# Designing a minibinder against the IS66 accessory protein TnpB

The starting design is a 77-residue minibinder that lays its second strand alongside a strand of its target, the IS66 family insertion sequence element accessory protein TnpB from the Bacteroidota/Chlorobiota group. All structures and outcomes here are computed predictions, with no affinity measurements behind them.

Target sequence: MIGFNSQQKYYLHVEPVDMRKGLHSLCGVVRNELESEPTDGNVYIFFSRSYQTVKMLVWDKDGFVVYGKWLARGRFEKITSAIAEKKYELTYHYLIMLLSGVSLIGVKQRPRYKLN

Starting binder: SELERVLSEIREVYLANQEEEELEIVADLPDVDEDMDNADVIRLVAGQAPGHDLLYIDMVELASGPATLTFHFRKKQ

In silico complex, binder last:
């Protein structure tokens, strides 16, 4: 998974955000609401109000990258609804499980097709 | 439109690979319509592969490049 490893810290923006926010708006959220620098190399995580969509913002050496995931069915598990703080640290293990959309049925190599 | 092209190509890949348990289809979309509802996109994409369920879509976006989407399907039981 590009840009993600056990050496980075992973911070959840606790309040859901409007997923129409682009890269610059998300950087502003990190600076203004999380009082953090979006270029610090840590991963900042945002959920939609429905918890069907997640976005992650990270500064790579060459610029910002936004990773997104949209579930066609179901919702991501709500991580916390009781935390008063705006920023919450997630474990790397939890984030990987969340992003993989874990299928526990079995391991099979999937055909991959790139469109033009 | 770019979306219409992607939908047509998804259907072509699906038709050629209907027996595969899982399909991952990757498309670069340089000009994604930000006004398009995600639920509508999901519905249109899922409709191209009626024998499979669309599970989720991954996106990677760089500051100055096209967004790359990966569509994840699993054969219906």
């Amino acid at each position: 998974m590009i840009g993600f490893n056990s050496q980075q810290k992973y911070y959840l923006h606790v309040e859901p955000v409007d997923m129409r926010k682009g890269l610059h708006s998300l950087c502003g959220v990190v600076r203004n609401e999380l009082e953090s620098e979006p270029t610090d190399g840590n991963v900042y995580i945002f959920f939609s109000r429905s918890y069907q969509t997640v976005k992650m913002l990270v500064w790579d050496k060459d610029g910002f990258v936004v990773y997104g995931k949209w579930l066609a069915r179901g919702r991501f598990e709500k991580i916390t609804s009781a935390i008063a703080e705006k920023k919450y640290e997630l474990t790397y293990h939890y984030l990987i499980m969340l992003l993989s959309g874990v299928s526990l049925i079995g391991v099979k190599q999937r055909p991959r097709y790139k469109l033009n | 439109s770019e979306l219409e092209r992607v939908l047509s190509e998804i259907r072509e890949v699906y038709l050629a690979n209907q027996e595969e348990e899982e399909l991952e289809i990757v498309a670069d979309l340089p000009d994604v319509d930000e006004d398009m509802d995600n639920a509508d996109v999901i519905r249109l994409v899922a409709g191209q592969a009626p024998g499979h369920d669309l599970l989720y879509i991954d996106m990677v976006e760089l500051a100055s490049g096209p967004a790359t989407l990966t569509f994840h399907f699993r054969k219906k039981q």

The binder's Leu55, Ile57, Met59 and Glu61 form backbone hydrogen bonds with the target's Ala72, Trp70, Gly68 and Val66, respectively. Binder Ile57, Met59 and Leu69 rest against target Trp70, binder Tyr56 lies on target Lys69 and Leu71, and binder Asp53 forms a salt bridge with target Arg73.

Each step makes replacements in the binder and is compared with the reference, the best design up to that point.

1. Asp53 goes to Tyr, Tyr56 to Asn and His72 to Gln. The variant is far inferior by the score and has no reliable pose, so the starting design remains the reference. Tyrosine cannot supply the charge that pairs with target Arg73, and asparagine offers much less surface to target Lys69 and Leu71. Either could matter, whereas binder His72 has no lasting contact to lose.

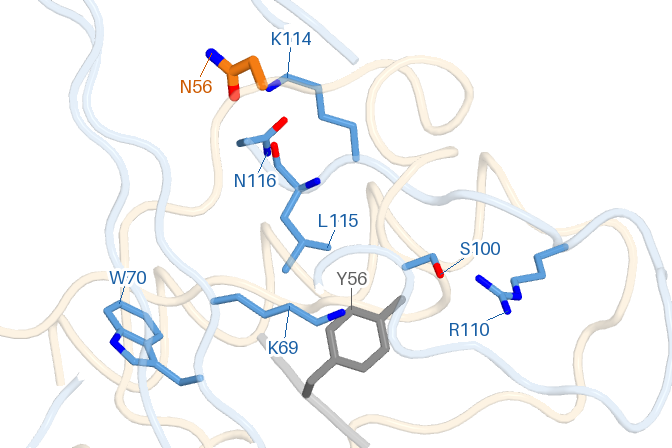
Tyr56 to Asn, overlaid on the earlier pose near target Lys69 and Trp70, with the old side chain gray, the new one orange and target residues blue. Dashes in these pictures mark polar contacts in a single prediction; the text follows the consensus of the predictions, so the two can differ.

2. Val45 goes to Thr and Leu62 to Lys. Predicted affinity is higher, and this becomes the reference. Position 45, in the second helix, has no persistent target contact either way. Lys62 only grazes target Leu23, Phe64 and Val65, where leucine packed against Val65. Elsewhere, binder Val41 meets target Trp70 as binder Leu69 leaves it, and binder Asp58 gains a salt bridge to target Lys69. The benefit may therefore be indirect.

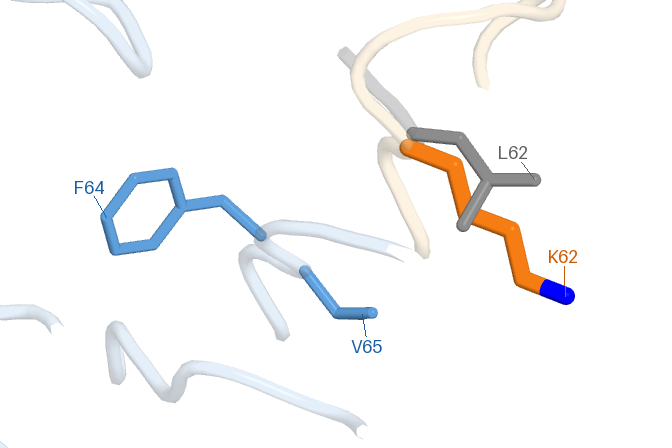
Leu62 to Lys, beside target Phe64 and Val65.

3. Lys62 returns to Leu, and Thr70 goes to Val. This pair underperforms in silico and is dropped. Leucine recovers its packing on target Val65, but valine lacks the hydroxyl with which Thr70, in the third strand, hydrogen-bonds to target Arg112. Binder Val41 also leaves target Trp70. Those losses may outweigh the restored packing.

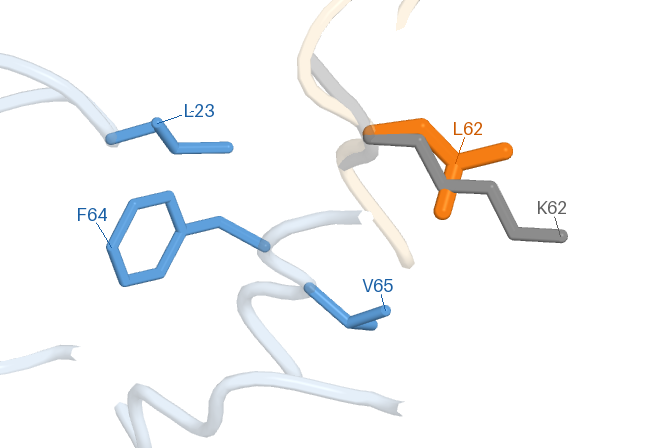
Lys62 to Leu, with target Leu23, Phe64 and Val65.

4. Glu20 to Lys, Glu34 to Tyr and Leu55 to Phe are tried together. They are predicted to diminish binding sharply, and no credible complex emerges. In the reference, the two loop glutamates hardly engage the target, with Glu34 just brushing its Arg20, while Leu55 binds target Ala72 through the backbone. Removing acids might be unhelpful near so many basic residues, but the contacts identify no cause.

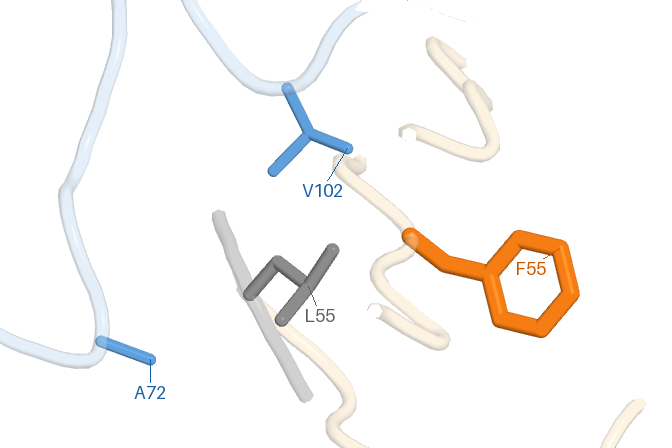
Leu55 to Phe, overlaid on the earlier pose near target Ala72 and Val102.

5. Asn17 becomes Met, Ile25 becomes Trp and Val26 becomes Tyr. Predicted affinity is much lower, and the reference stands. The binder shifts, and all three positions let go of the target's C-terminal segment: Asn17 had hydrogen-bonded to Tyr113, Ile25 had packed on Leu115, and Val26 had paired with the backbones of both. The second helix also loses its hold on target Trp70 and Ala72. Bulky rings in the first strand plausibly disrupt the pairing.

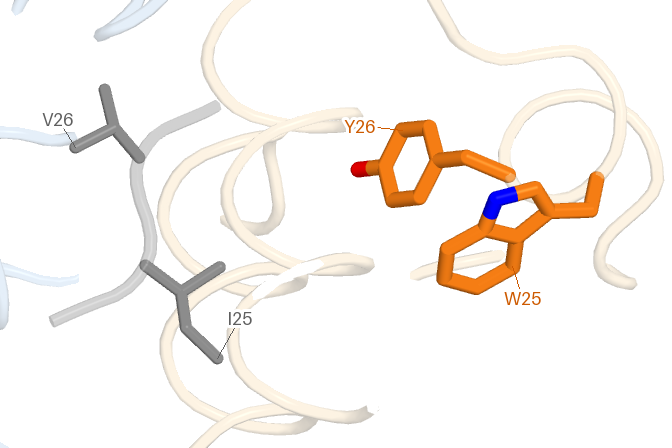
Val26 to Tyr and Ile25 to Trp, with the old binder overlaid on the new pose and no target residue near enough to draw.

6. Met59 goes to His and Thr70 to Glu. The result is strongly deleterious in the prediction, and the pose is uncertain. Met59 normally lies against target Gly68, a fit that a rigid polar ring may not reproduce. Glutamate could in principle pair with target Arg112, as the threonine did, but there is no dependable structure to show it.

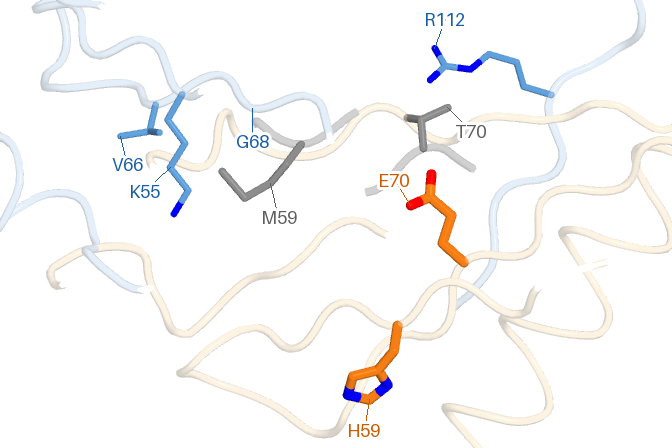
Met59 to His and Thr70 to Glu, overlaid on the earlier pose with target Val66, Gly68 and Arg112.

7. The replacements are Met36 to Ala, Asn38 to Ser and Thr70 to Asn. The variant underperforms badly in silico and cannot be placed reliably. Met36 is a loop residue without a regular target partner, but Asn38 rests on target Trp70, which serine may be too short to reach. The threonine that bonds to target Arg112 is also gone, so the causes cannot be separated.

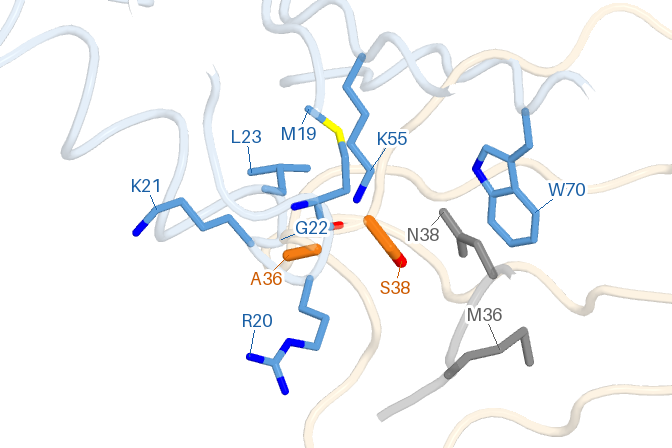
Asn38 to Ser and Met36 to Ala, overlaid on the earlier pose near target Met19, Lys55 and Trp70.

8. Asp58 changes to Phe and Thr70 to Ile. Binding is predicted to fall steeply, with no trustworthy pose, and the step 2 design is retained. These hydrophobic side chains can make neither the salt bridge to target Lys69 nor the hydrogen bond to target Arg112. That suggests these basic residues prefer polar partners.

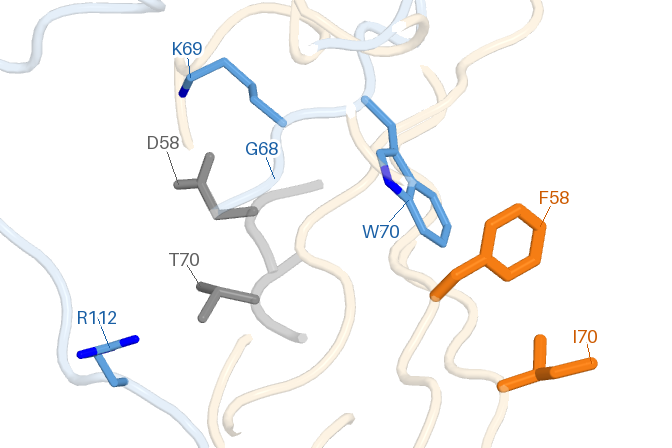
Asp58 to Phe and Thr70 to Ile, overlaid on the earlier pose with target Lys69 and Arg112.

9. Glu9 goes to Gln, Asn38 to Gln and Val41 to Ile. The set is predicted to boost binding and is carried forward as the reference. Gln9 still packs on target Leu115, and Ile41 on target Trp70. Gln38, one methylene longer than asparagine, keeps Trp70 while also reaching target Met19 and hydrogen-bonding to target Thr53.

In the nearby binder loop, Val32 settles on target Trp70, and Asp33 meets target Gly22 and forms a salt bridge with target Lys55. Binder Ala63 gives up a backbone bond to target Phe64. The broader coverage around the tryptophan is a likely explanation, though no single replacement can be credited.

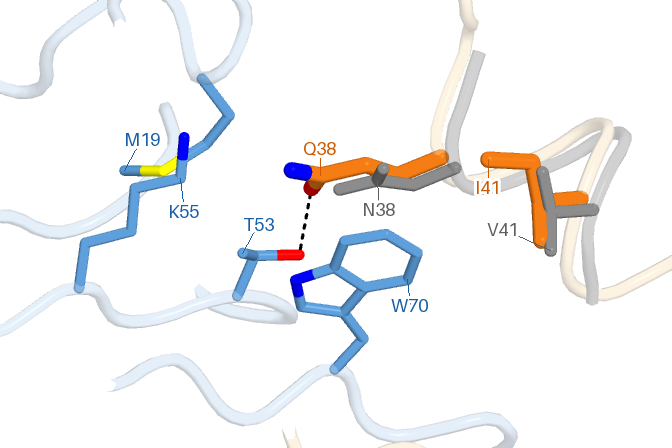
Asn38 to Gln and Val41 to Ile, with target Met19, Thr53, Lys55 and Trp70.

10. Tyr56 to Met, Met59 to Glu and Leu69 to Phe come next. Together they are predicted to be about neutral, and the reference is kept. Met56 holds target Lys69 and Leu71 and adds Val102. Glu59 keeps the backbone bond to target Gly68 and trades packing on Val66 for a hydrogen bond to Trp70. Binder position 69, back on that tryptophan in the reference, stays there as phenylalanine. These gains may be offset by the loss of the binder's Val32 and Asp33 contacts.

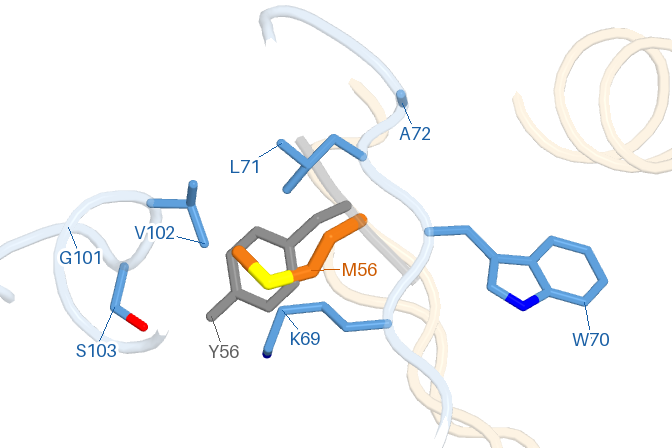
Tyr56 to Met, among target Lys69, Leu71 and Val102.

11. Gln9 becomes Asn, Ile42 becomes Phe and Lys62 becomes Met. By the score this is greatly inferior, and it is discarded. The shorter Asn9 loses target Leu115. Phe42 spreads from target Ala72 onto Trp70 and Leu71, and Met62 packs on target Val65. However, binder Val32, Gln38 and Leu54 lose target Trp70, Met19 and Ala72, respectively, so the new ring may be crowding its neighbours.

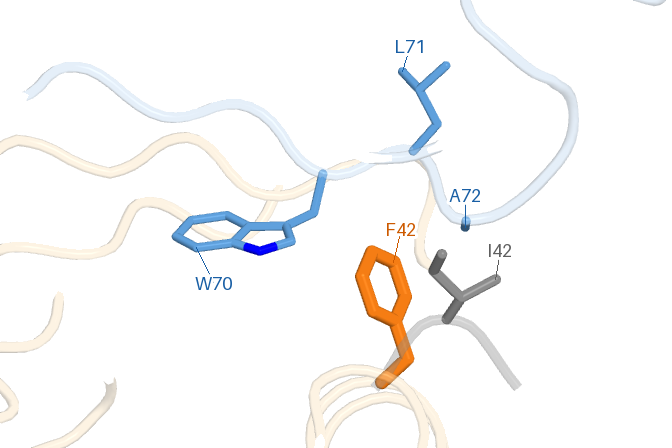
Ile42 to Phe, against target Trp70, Leu71 and Ala72.

12. Gln38 goes to Leu and Ala63 to Gln. Predicted affinity is lower, leaving the reference in place. Leucine still touches target Trp70, but it loses Met19 and has no amide to offer Thr53. The binder's Val32 and Asp33 contacts disappear too. Gln63 makes new hydrogen bonds to the backbone of target Phe64, apparently too little to compensate.

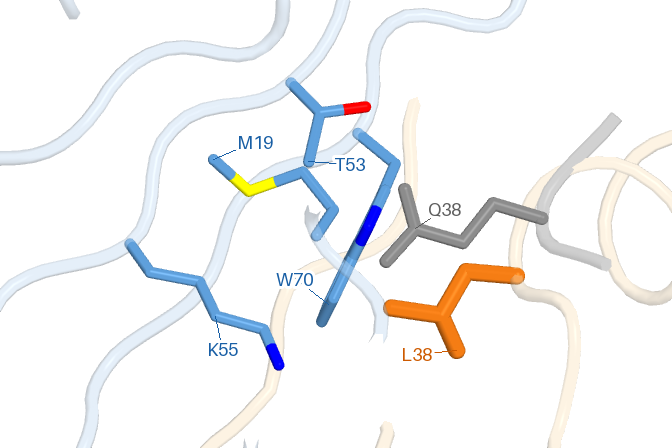
Gln38 to Leu, with target Met19, Thr53 and Trp70.

13. Arg5 is replaced by Glu, and Asp53 by Asn. The variant is predicted to bind far more weakly and finds no convincing pose. Arg5, in the first helix, only skims target Asn116. Asparagine keeps the shape of Asp53 without the charge that attracts target Arg73, making it the more obvious suspect, although the charge reversal at position 5 may contribute.

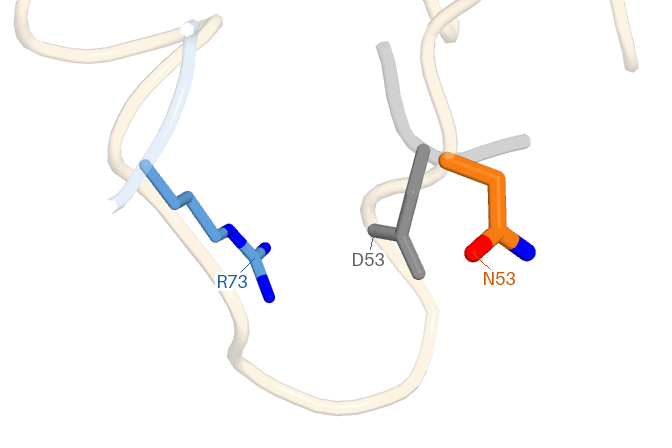
Asp53 to Asn, overlaid on the earlier pose beside target Arg73.

14. Asp53 goes to Tyr and Tyr56 to Leu. The combination is predicted to be highly deleterious, with no well-defined complex. Leucine is hydrophobic like the methionine accommodated in step 10, though its branched shape may fit target Lys69 and Leu71 differently. The common thread with steps 1 and 13 is removal of the acid facing target Arg73.

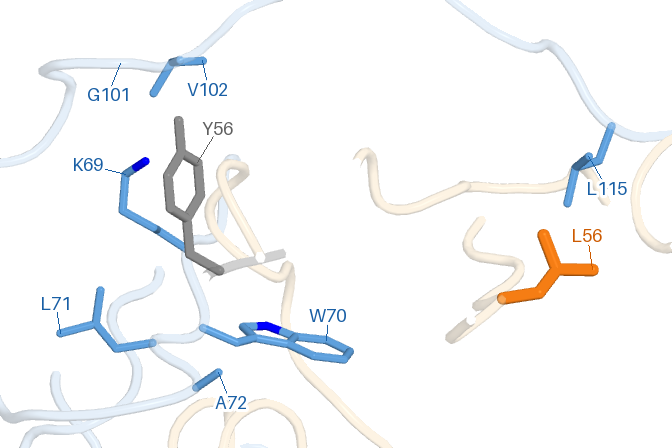
Tyr56 to Leu, overlaid on the earlier pose near target Lys69, Leu71 and Val102.

15. Ile42 changes to Ala and Tyr56 to His. The variant is inferior by the score and is set aside. Ala42 touches target Trp70 instead of Ala72. His56 preserves the packing on target Lys69 and Leu71 and adds a hydrogen bond to the lysine, while binder Val32 and Asp33 disengage. Read with step 11, this hints that position 42 suits a medium-sized side chain.

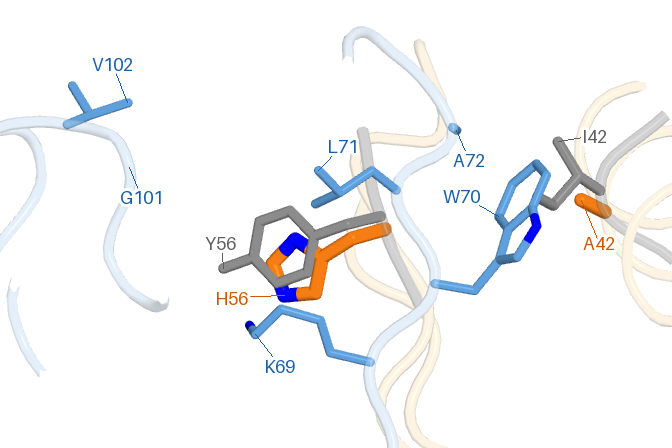
Tyr56 to His and Ile42 to Ala, with target Lys69, Trp70, Leu71 and Ala72.

16. Met59 goes to Val and His72 to Glu. Predicted affinity drops a long way, and the binder's placement is unresolved. Met59 covers target Val66 and Gly68, whereas binder His72 has no stable target contact. Since glutamate was accommodated at position 59 and histidine and valine appear only in poor variants, a long, flexible side chain may fit best.

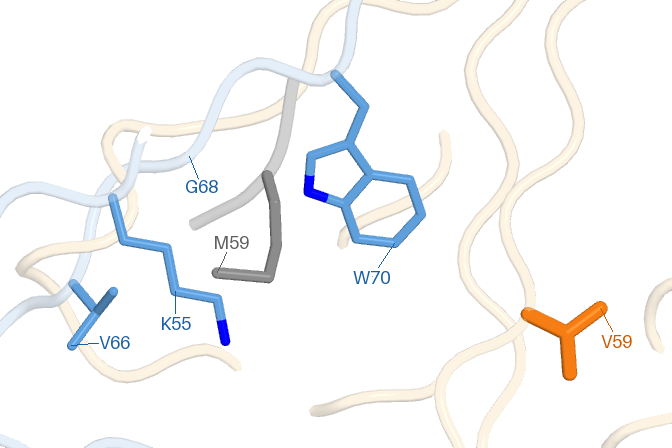
Met59 to Val, overlaid on the earlier pose near target Val66, Gly68 and Trp70.

17. Leu55 and Leu69 both become Phe. The design underperforms the reference in silico and is not kept. Phe55 retains the backbone bond to target Ala72, and Phe69 still packs on target Trp70, so neither ring gains a new partner. The binder's Val32 and Asp33 contacts are lost, but that also happened in the neutral step 10, so the contacts do not fully explain the decline.

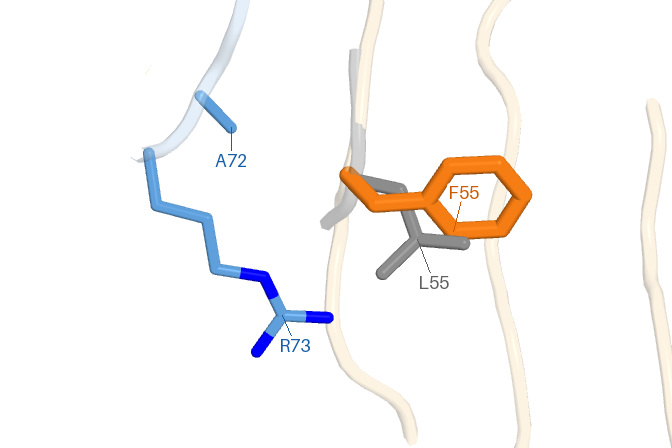
Leu55 to Phe, next to target Ala72 and Arg73.

18. Val13 goes to Ile, Glu22 to Asp and Asp33 to Gln. These are predicted to diminish binding severely, and no secure pose results. In the reference, Val13 packs on target Tyr113, Glu22 only grazes target Arg110, and Asp33 pairs with target Lys55. Neutralizing that aspartate or crowding the tyrosine could each contribute.

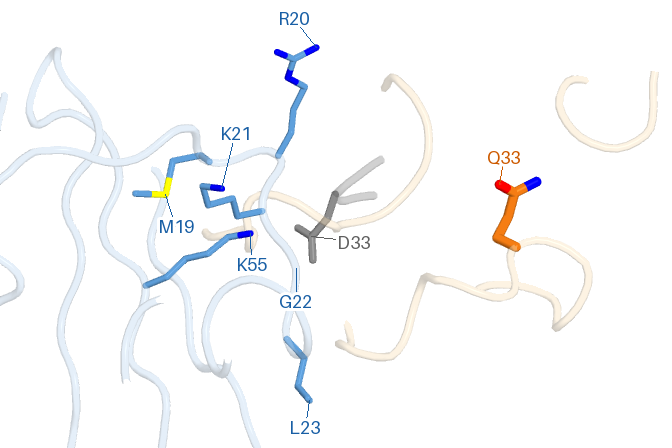
Asp33 to Gln, overlaid on the earlier pose near target Gly22 and Lys55.

The best design overall is that of step 9, which far outperforms the start in silico and has a confidently predicted interface. It carries Glu9 to Gln, Asn38 to Gln, Val41 to Ile, Val45 to Thr and Leu62 to Lys.

Final binder: SELERVLSQIREVYLANQEEEELEIVADLPDVDEDMDQADIIRLTAGQAPGHDLLYIDMVEKASGPATLTFHFRKKQ

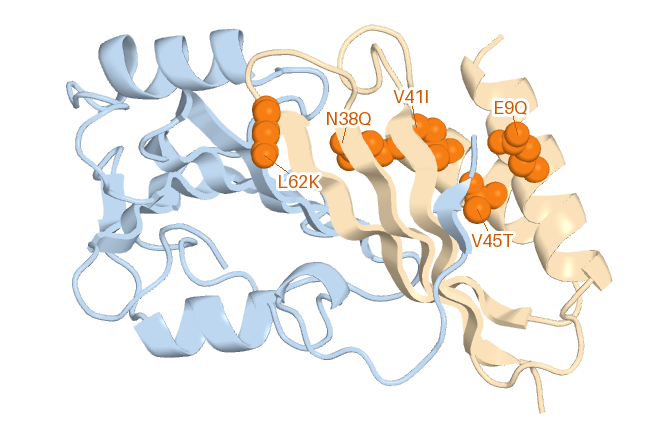
The final complex, with the target pale blue, the binder pale orange and side chains that differ from the start as orange spheres.

For this target, the predictions favor two stretches of backbone pairing: binder positions 55 to 61 along target Val66 to Ala72, and binder Glu24 and Val26 along target Tyr113 and Leu115. Around the latter, binder Val13 and Asn17 hold the tyrosine, while Gln9 and Ile25 hold the leucine.

They also favor surrounding target Trp70 with aliphatic side chains at binder positions 32, 41, 57 and 69, together with a glutamine at 38 that reaches target Met19 and Thr53. A medium-sized hydrophobe at 42 suits target Ala72, and a long, flexible residue seems to suit 59. Position 56 can pack on target Lys69 and Leu71 as tyrosine, methionine or histidine. Acids at binder 24, 33, 53 and 58 match target Arg112, Lys55, Arg73 and Lys69, respectively.

Because replacements always came in groups, the cautions apply to combinations. The predictions disfavor those that remove the acids at 33, 53 or 58, replace binder Thr70, put large rings at 25, 26, 42 or 55, or gain local packing at the expense of established contacts.